# Reading a minibinder interface on an agglutinin C-terminal domain protein

Our target is an agglutinin C-terminal domain-containing protein from Thermoprotei, possibly just one domain of it. Its binding site spans a helical stretch, strands bearing hydrophobic side chains, and loops with aromatic and acidic residues.

Target sequence: MSSDKLHVSEVVKLVSKEVKGLWGKILFYVKSWFRDLLYEPIYIEELHKFLEKWRKEVLPELAYTSEVFDCDDFGAYFKAWLTKESGKNCVAEAIGIVHVPDVGEAMHEWNVVLARLPMGEVKVLHVEPQIGQVLIEHSYDGWKYNLVWVIM

Starting 91-residue minibinder: MSKKEAIKILEKVLKEMKKIFKGDVNDISSKSDKFRKTFKKLRDNSDDKQDKALYKRLRRKTPFEVPDKEFGKMAILSIMLIIKHIIKRLQ

Folding the sequences together gives this model.
């Protein structure tokens, strides 16, 4: 109860499941960076409250104070911001490829978050920081987010 | 400007962005002034503070020059993402 932390080996296993295929997993292990021995998942209800604050307070201020933010800046900033606001090392930058059906693919950066469900299970949630939303089934309105690697 | 009118404009821009994404991403450079003016018009005619900020970000993200193909695709993807988000907010 008081120790809700996961060893880095458990975190690597959890996050690697988000990557499909043998070659994908090999690339994930080669490129990803895990900087801590222990990680603390955020409760999913807390995550939703922080995401509301991000959408309503942080993102609008960035539009008026920052002129150079692209997708990797949003990923890096959300990671630092959520870590500071929650006091938990539960968030990574996620780098991968977004597939837009019938249109094409592009490299993209977003976030993955270690979230604890009410029943205690830890899940890896994907978050698009540019809109402050958790992605359902690794997608946004039919756009598929394919994870390649993380910086955690 | 009504929400329906704004959605119609955004859907037209989204269609153009998809065409550029599929084809020659350098076409965004020749059309960037048009897109930036469109986002400014949408921003100035919106009453919602969050939507205004999203329109301002769209204007800033619309590149004037495309240094390479991958940069162009990444920028257009982000623009399309924000447009889709605004459309959902207006509905």
């Amino acid at each position: 109860m008081s120790s809700d932390k996961l060893h880095v080996s458990e975190v690597v296993k959890l996050v690697s499941k988000e990557v499909k295929g043998l070659w994908g997993k090999i690339l994930f292990y080669v490129k990803s960076w895990f900087r801590d021995l222990l990680y603390e998942p955020i409760y999913i209800e807390e995550l939703h409250k922080f995401l509301e604050k991000w959408r309503k307070e942080v993102l609008p201020e960035l539009a008026y104070t920052s002129e150079v933010f692209d997708c990797d800046d949003f990923g890096a900033y959300f990671k630092a911001w959520l870590t500071k606001e929650s006091g938990k090392n539960c968030v990574a930058e996620a780098i991968g490829i977004v597939h837009v059906p019938d249109v094409g693919e592009a490299m993209h950066e977003w976030n993955v978050v270690l979230a604890r469900l009410p029943m205690g299970e830890v899940k890896v949630l994907h978050v698009e920081p540019q809109i402050g939303q958790v992605l359902i089934e690794h997608s946004y309105d039919g756009w598929k987010y394919n994870l390649v690697w993380v910086i955690m | 400007m009504s929400k329906k009118e704004a959605i119609k404009i955004l859907e037209k821009v989204l269609k153009e962005m998809k065409k550029i994404f599929k084809g020659d991403v350098n076409d965004i450079s020749s059309k960037s002034d048009k897109f930036r003016k469109t986002f400014k018009k949408l921003r100035d005619n919106s009453d919602d503070k969050q939507d205004k900020a999203l329109y301002k970000r769209l204007r800033r993200k619309t590149p004037f020059e495309v240094p390479d193909k991958e940069f162009g695709k990444m920028a257009i993807l982000s623009i399309m993402l924000i447009i889709k988000h605004i459309i959902k907010r207006l509905q």

Every structure and binding outcome here is computed, and none is measured. Each candidate applies a few swaps to the parent, the best design so far.

## Arg57Thr/Lys61Leu

Does the Arg57Thr/Lys61Leu candidate hold the target more tightly?

Result: Seemingly yes, by prediction, and it becomes the parent. In binder helix 3, Thr57 gives up arginine's packing against target Phe74 and its hydrogen bond to the Gln130 backbone. Where Lys61 only grazed the surface, Leu61 rests against target Asp70 and Cys71. Closer nonpolar packing may outweigh the lost bond, though either swap could be responsible.

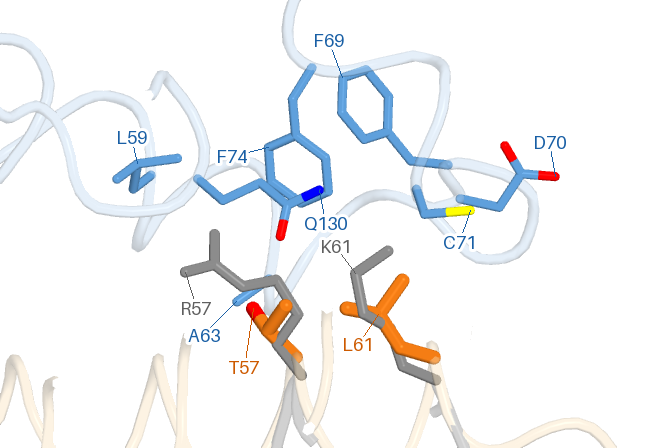
Arg57Thr/Lys61Leu near target Asp70, Cys71 and Phe74, with old side chains gray, new ones orange and target residues blue. Each close-up shows one of several predicted models, with close polar atoms joined by dashes; the text counts only contacts that most of the models share.

## Gln50Met/Ala53Leu/Glu70Val/Lys73Tyr

Is Gln50Met/Ala53Leu/Glu70Val/Lys73Tyr an improvement over the parent?

Result: No, it is a large predicted step backward. Leu53 adds contact with target Tyr64, but Met50 slips off target Lys56, and Tyr73 makes little contact. Val70 loses glutamate's packing and hydrogen bond at target Met107, plausibly because it is short and nonpolar.

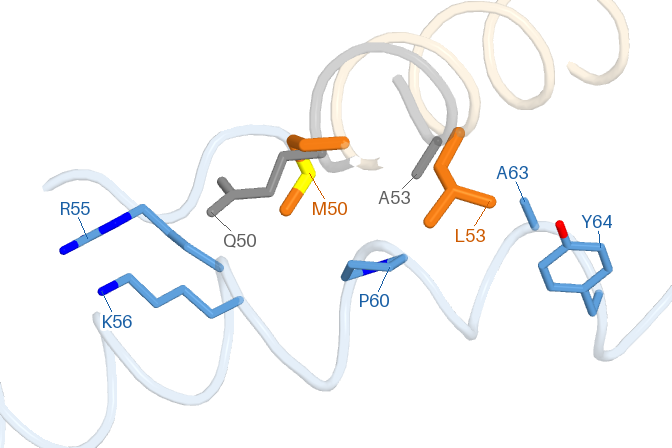
Gln50Met/Ala53Leu near target Lys56, Pro60 and Tyr64.

## Gln50Asp/Lys56His/Met74Leu/Leu77Val

Weaker or stronger: the binder with Gln50Asp/Lys56His/Met74Leu/Leu77Val?

Result: Much weaker, as modelled. Asp50 gains a salt bridge to target Lys56, and binder His56 a hydrogen bond to the target's Ala63 backbone. In helix 4, however, Leu74 loses target Met107, and Val77 loses target Val98 and His108. The polar gains apparently cannot repay the thinner packing.

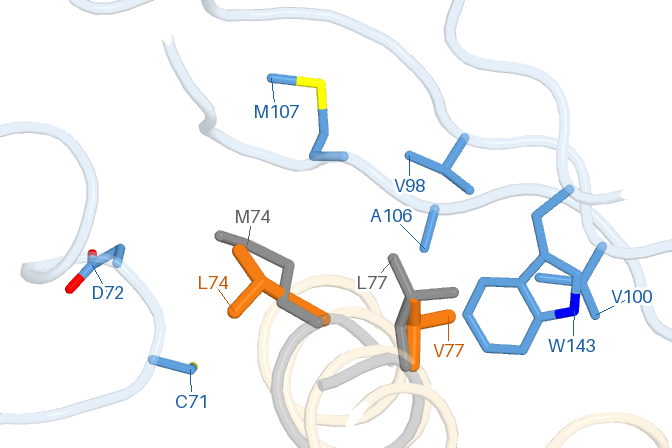
Met74Leu/Leu77Val near target Val98, Met107 and Trp143.

## Phe21Tyr/Thr62Ser/Met74Leu/Leu77Lys

If the binder carried Phe21Tyr/Thr62Ser/Met74Leu/Leu77Lys, would binding strengthen?

Result: No, it is predicted to weaken sharply. The binder cannot be placed reliably, so there are no new contacts to read. One suspect is Lys77, which brings a charge where leucine lay among target Val98, Ala106, His108 and Trp143.

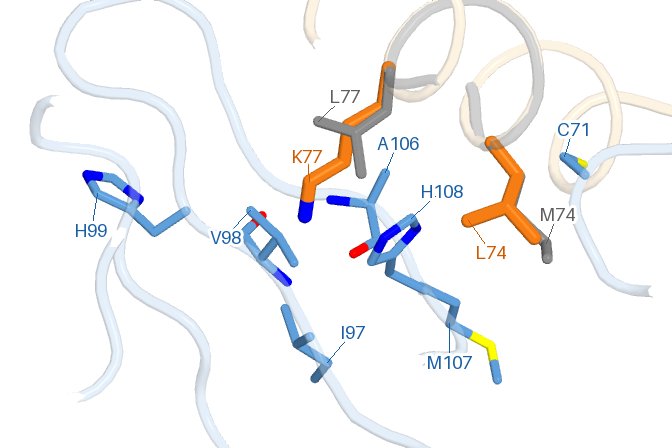
Met74Leu/Leu77Lys laid onto the parent's pose, near target Val98, Met107 and His108.

## His85Phe/Lys88Phe

Is His85Phe/Lys88Phe an upgrade?

Result: No, it is a large predicted downgrade. Phe85 keeps target Ile131 and adds Gln133. Phe88 abandons lysine's packing against target Tyr140 and its salt bridge to Asp141, while binder Lys84 also loses Tyr140. This acidic loop probably prefers a positive partner.

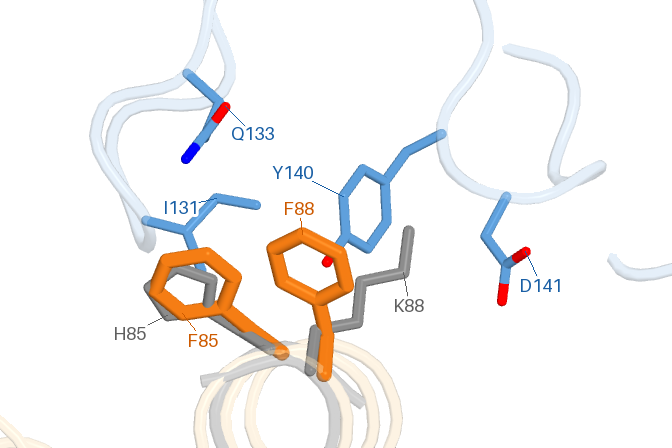
His85Phe/Lys88Phe near target Ile131, Gln133, Tyr140 and Asp141.

## Ile28Val/Lys49Arg/Lys56Glu/Met74Gln

Does Ile28Val/Lys49Arg/Lys56Glu/Met74Gln tighten the binder's grip?

Result: Seemingly yes, in the model, and this candidate becomes the parent. Unlike the lysine before it, Arg49 reaches target Pro60 and hydrogen-bonds to the target's Lys56 backbone. Binder Glu56 keeps target Ala63 and Tyr64, Gln74 keeps target Met107 but releases Cys71, and Val28 makes no lasting contact.

Elsewhere, the binder's Lys52 backbone bonds to target Tyr64, Ile82 meets target Gln130, and Leu61 trades target Cys71 for Phe74. Arginine's reach may help, but no swap is isolated.

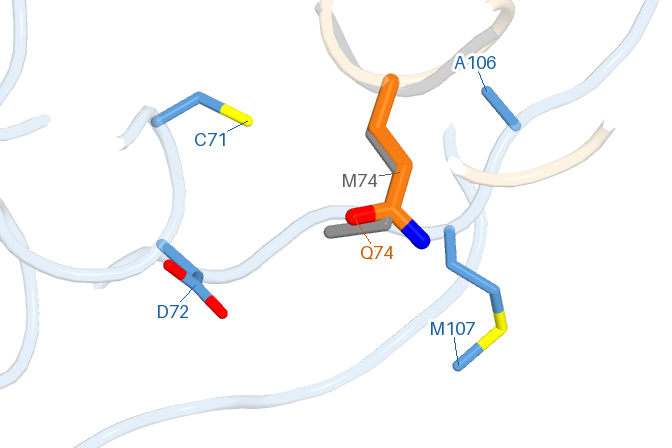
Met74Gln near target Cys71 and Met107.

## Phe21Val/Arg49Tyr/Glu56Gln/Leu61Met

Does Phe21Val/Arg49Tyr/Glu56Gln/Leu61Met improve on the parent?

Result: No, predicted binding falls a long way. The Phe21 ring in helix 1 covers the target strand from Val103 to Ala106, whereas valine reaches only Val103, a plausible cost. Tyr49 also loses arginine's hydrogen bond, Met61 trades target Asp70 for Cys71, and Gln56 keeps the same partners.

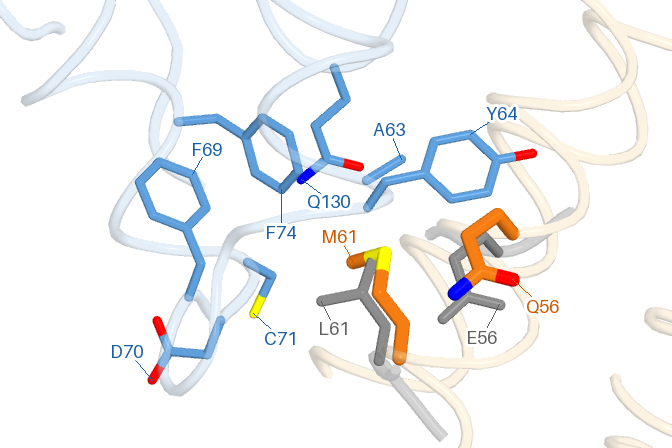
Glu56Gln/Leu61Met near target Ala63, Tyr64, Cys71 and Phe74.

## Leu77Phe/His85Tyr

Weaker or stronger: the binder with Leu77Phe/His85Tyr?

Result: Neither, by prediction, so the parent stays. Phe77 exchanges target Ala106 for Val100, and Tyr85 adds target Gln133, while binder Leu81 loses target Trp143. The hydrophobic patch seems to accept a ring without rewarding it.

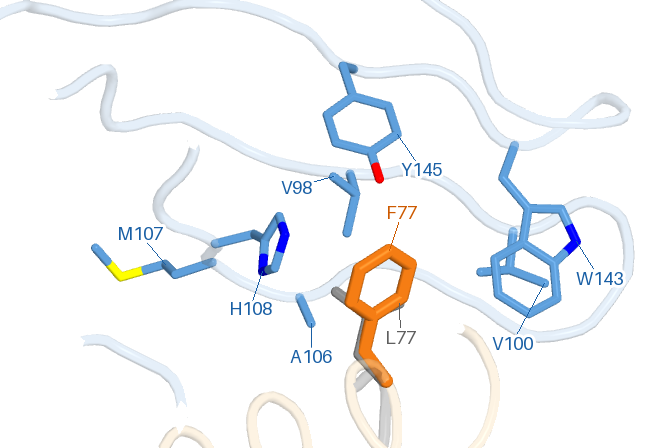
Leu77Phe near target Val98, Val100, His108 and Trp143.

## Arg49Gln/Leu81Gly

Would binding get stronger with Arg49Gln/Leu81Gly?

Result: No, it is expected to weaken greatly. Both positions lose their hold, and the binder shifts. Leu81 lay against target Glu128, Gln130, Tyr140 and Trp143, and glycine has no side chain to fill that space. This likely matters, though the loss of Arg49's contacts may contribute.

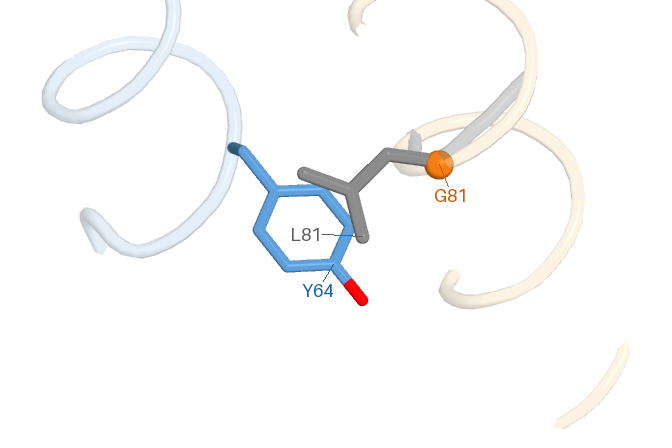
Leu81Gly, with the old binder laid onto the new pose and target Tyr64 drawn.

## Ala53Ser/Lys84Arg

Is Ala53Ser/Lys84Arg an upgrade?

Result: No, it is more of a predicted sidegrade and is not kept. Ser53, still small, stays against target Pro60. Arg84 loses lysine's packing on the target loop but preserves the salt bridge to Asp141, suggesting that charge matters more here than exact shape.

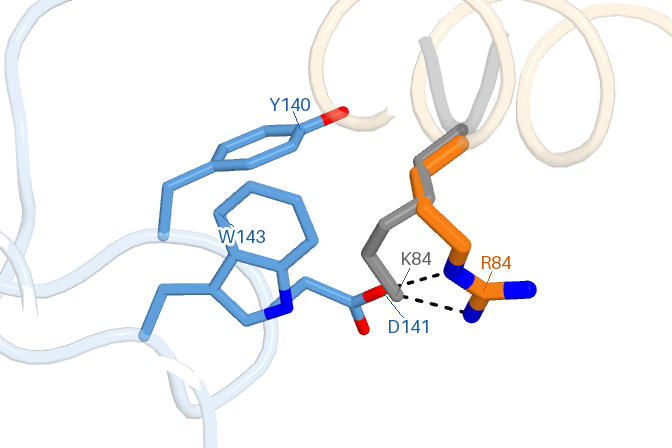
Lys84Arg near target Tyr140, Asp141 and Trp143.

## Ser78Asp/His85Pro

Does the Ser78Asp/His85Pro candidate hold on more tightly?

Result: Seemingly not; its modelled grip loosens greatly. Local contacts do not explain this: Asp78 still hydrogen-bonds to target Gln130, and Pro85 still meets target Ile131. Proline may distort helix 4, or aspartate may sit badly near the target's acidic residues. Binder Arg49, Gln50 and Ile82 also lose packing.

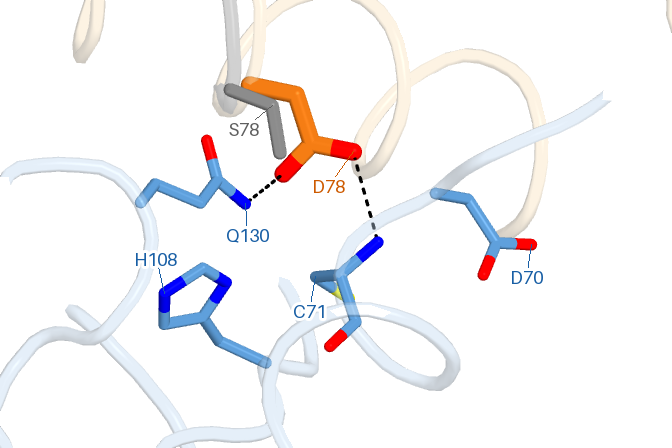
Ser78Asp near target Asp70, Cys71 and Gln130.

## Ala53Gln/Lys73Ile

Is Ala53Gln/Lys73Ile an improvement over the parent?

Result: No, it is a large computed step backward. Gln53 keeps target Pro60, but Ile73 cannot make lysine's hydrogen bond to the target's Glu105 backbone and only brushes Ala106. Despite gains elsewhere, binder Phe21 loses part of its strand contact and Arg49 its hydrogen bond, so the damage may be spread out.

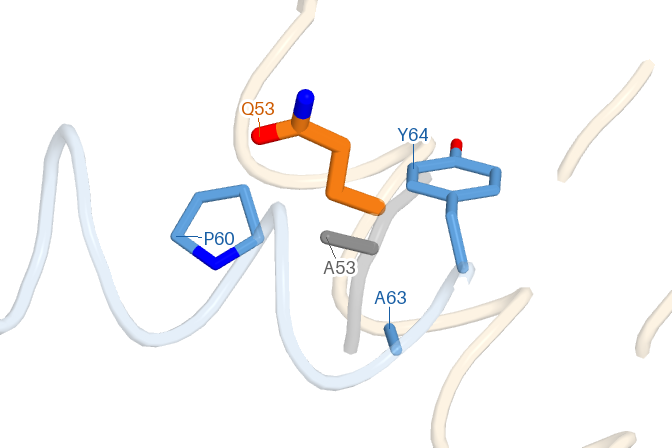
Ala53Gln near target Pro60, Ala63 and Tyr64.

## Lys18Leu/Phe21Tyr/Glu70Ser/Leu81Thr

Weaker or stronger: the binder with Lys18Leu/Phe21Tyr/Glu70Ser/Leu81Thr?

Result: Far weaker, by prediction. Leu18 keeps target Val103, and Tyr21 adds hydrogen bonds to the target backbone. But Ser70 lets go of target Met107, and Thr81 retains only target Tyr140. Shortening these helix 4 side chains is the likelier cost.

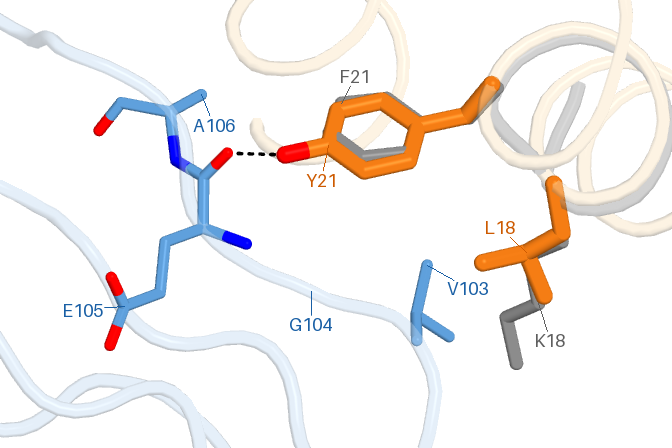
Lys18Leu/Phe21Tyr near target Val103, Glu105 and Ala106.

## Phe21Tyr/Ser78Lys

If the binder carried Phe21Tyr/Ser78Lys, would binding strengthen?

Result: No, it is predicted to weaken instead. Tyr21 bonds to the target's Glu105 backbone, and Lys78 gains packing and a salt bridge to target Asp72. Meanwhile, binder Leu61 loses target Asp70 and Phe74, and Lys73 loses its hydrogen bond. A long side chain in serine's place may push neighbouring contacts apart.

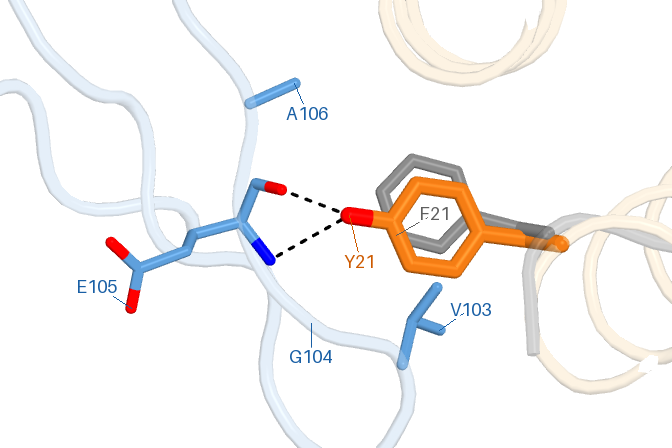
Phe21Tyr beside the target strand from Val103 to Ala106.

## Gly23Glu/Arg60Asn/Glu70Met/His85Phe

Is Gly23Glu/Arg60Asn/Glu70Met/His85Phe an upgrade?

Result: No, it is a modelled sidegrade, and the parent stays. Of arginine's hydrogen bonds to the target backbone at Leu62, Ala63 and Glu67, Asn60 keeps only Ala63. Met70 loses the bond to target Met107 but preserves the packing, Phe85 adds target Gln133, and Glu23 stays off the interface. Packing may offset the missing bonds.

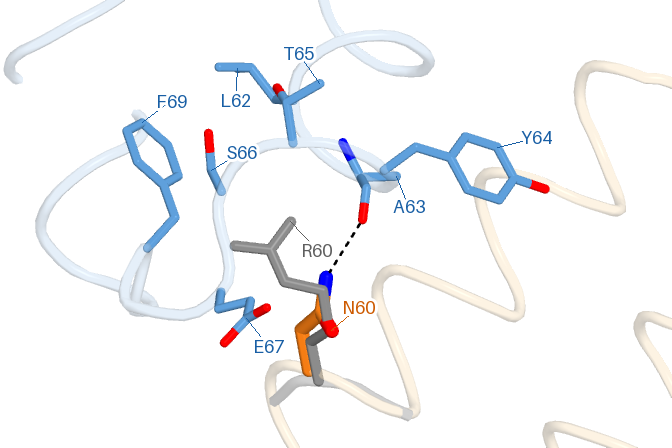
Arg60Asn near target Leu62, Ala63 and Glu67.

## Phe71Tyr/Met80Gln

Does Phe71Tyr/Met80Gln give a tighter hold?

Result: Seemingly not; the predicted grip is far looser, and no reliable binding arrangement emerges. In the parent, Phe71 only skims target Asp70, while Met80 lies against target Trp143. Both swaps add polarity, which could disturb that packing or the binder's own fold.

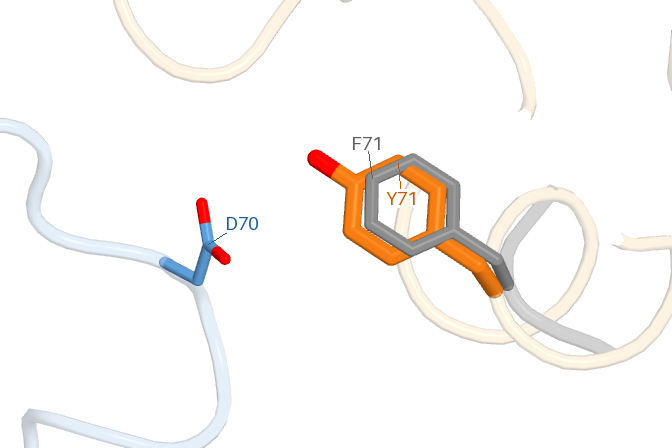
Phe71Tyr laid onto the parent's pose, near target Asp70.

## Arg49His/Leu77Ile

Is Arg49His/Leu77Ile an improvement over the parent?

Result: No, it is predicted to be on par and is not kept. His49 retains target Pro60 without arginine's hydrogen bond. Ile77 loses target Val98, Ala106 and His108 but keeps Trp143 and gains Val100. A hydrophobic side chain of leucine's size can apparently sit here in more than one way.

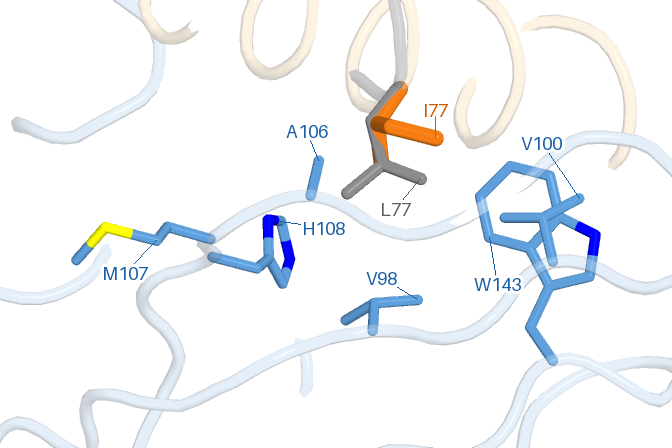
Leu77Ile near target Val98, Val100 and Trp143.

## The final design and what the target wants

The best design combines Arg57Thr/Lys61Leu with Ile28Val/Lys49Arg/Lys56Glu/Met74Gln and is predicted to bind far better than the start.

Final sequence: MSKKEAIKILEKVLKEMKKIFKGDVNDVSSKSDKFRKTFKKLRDNSDDRQDKALYETLRRLTPFEVPDKEFGKQAILSIMLIIKHIIKRLQ

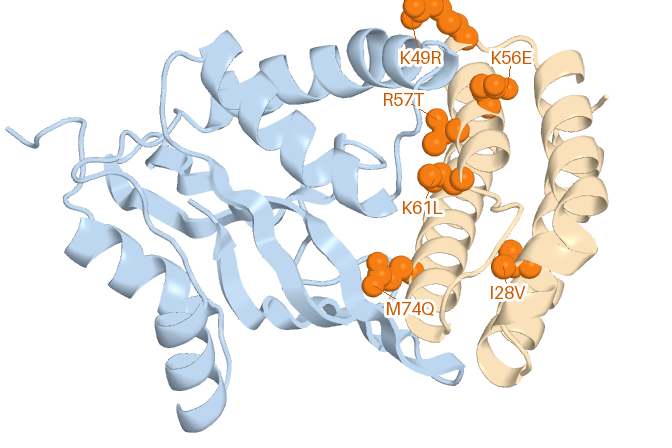
The final complex, with the target pale blue, the binder pale orange and side chains that differ from the start as orange spheres.

Because the swaps come in groups, lessons about single positions are inferences. The predictions favor a hydrophobic face on binder helix 4 around target Trp143: Met80, Leu81, and leucine, isoleucine or phenylalanine at 77. Around that face, they favor a small Ser78, positive charges at 84 and 88 facing target Asp141, a long side chain at 70 against target Met107, and Lys73 beside the strand that binder Phe21 covers. On helix 3, they favor Leu61 together with Thr57, a small residue at 53, and arginine or histidine at 49 against target Pro60.

The predictions disfavor shrinking binder positions 21, 77 or 81, placing charge at 77 or 78, and putting proline in helix 4. New hydrogen bonds and salt bridges do not appear to rescue a design that gives up its central packing.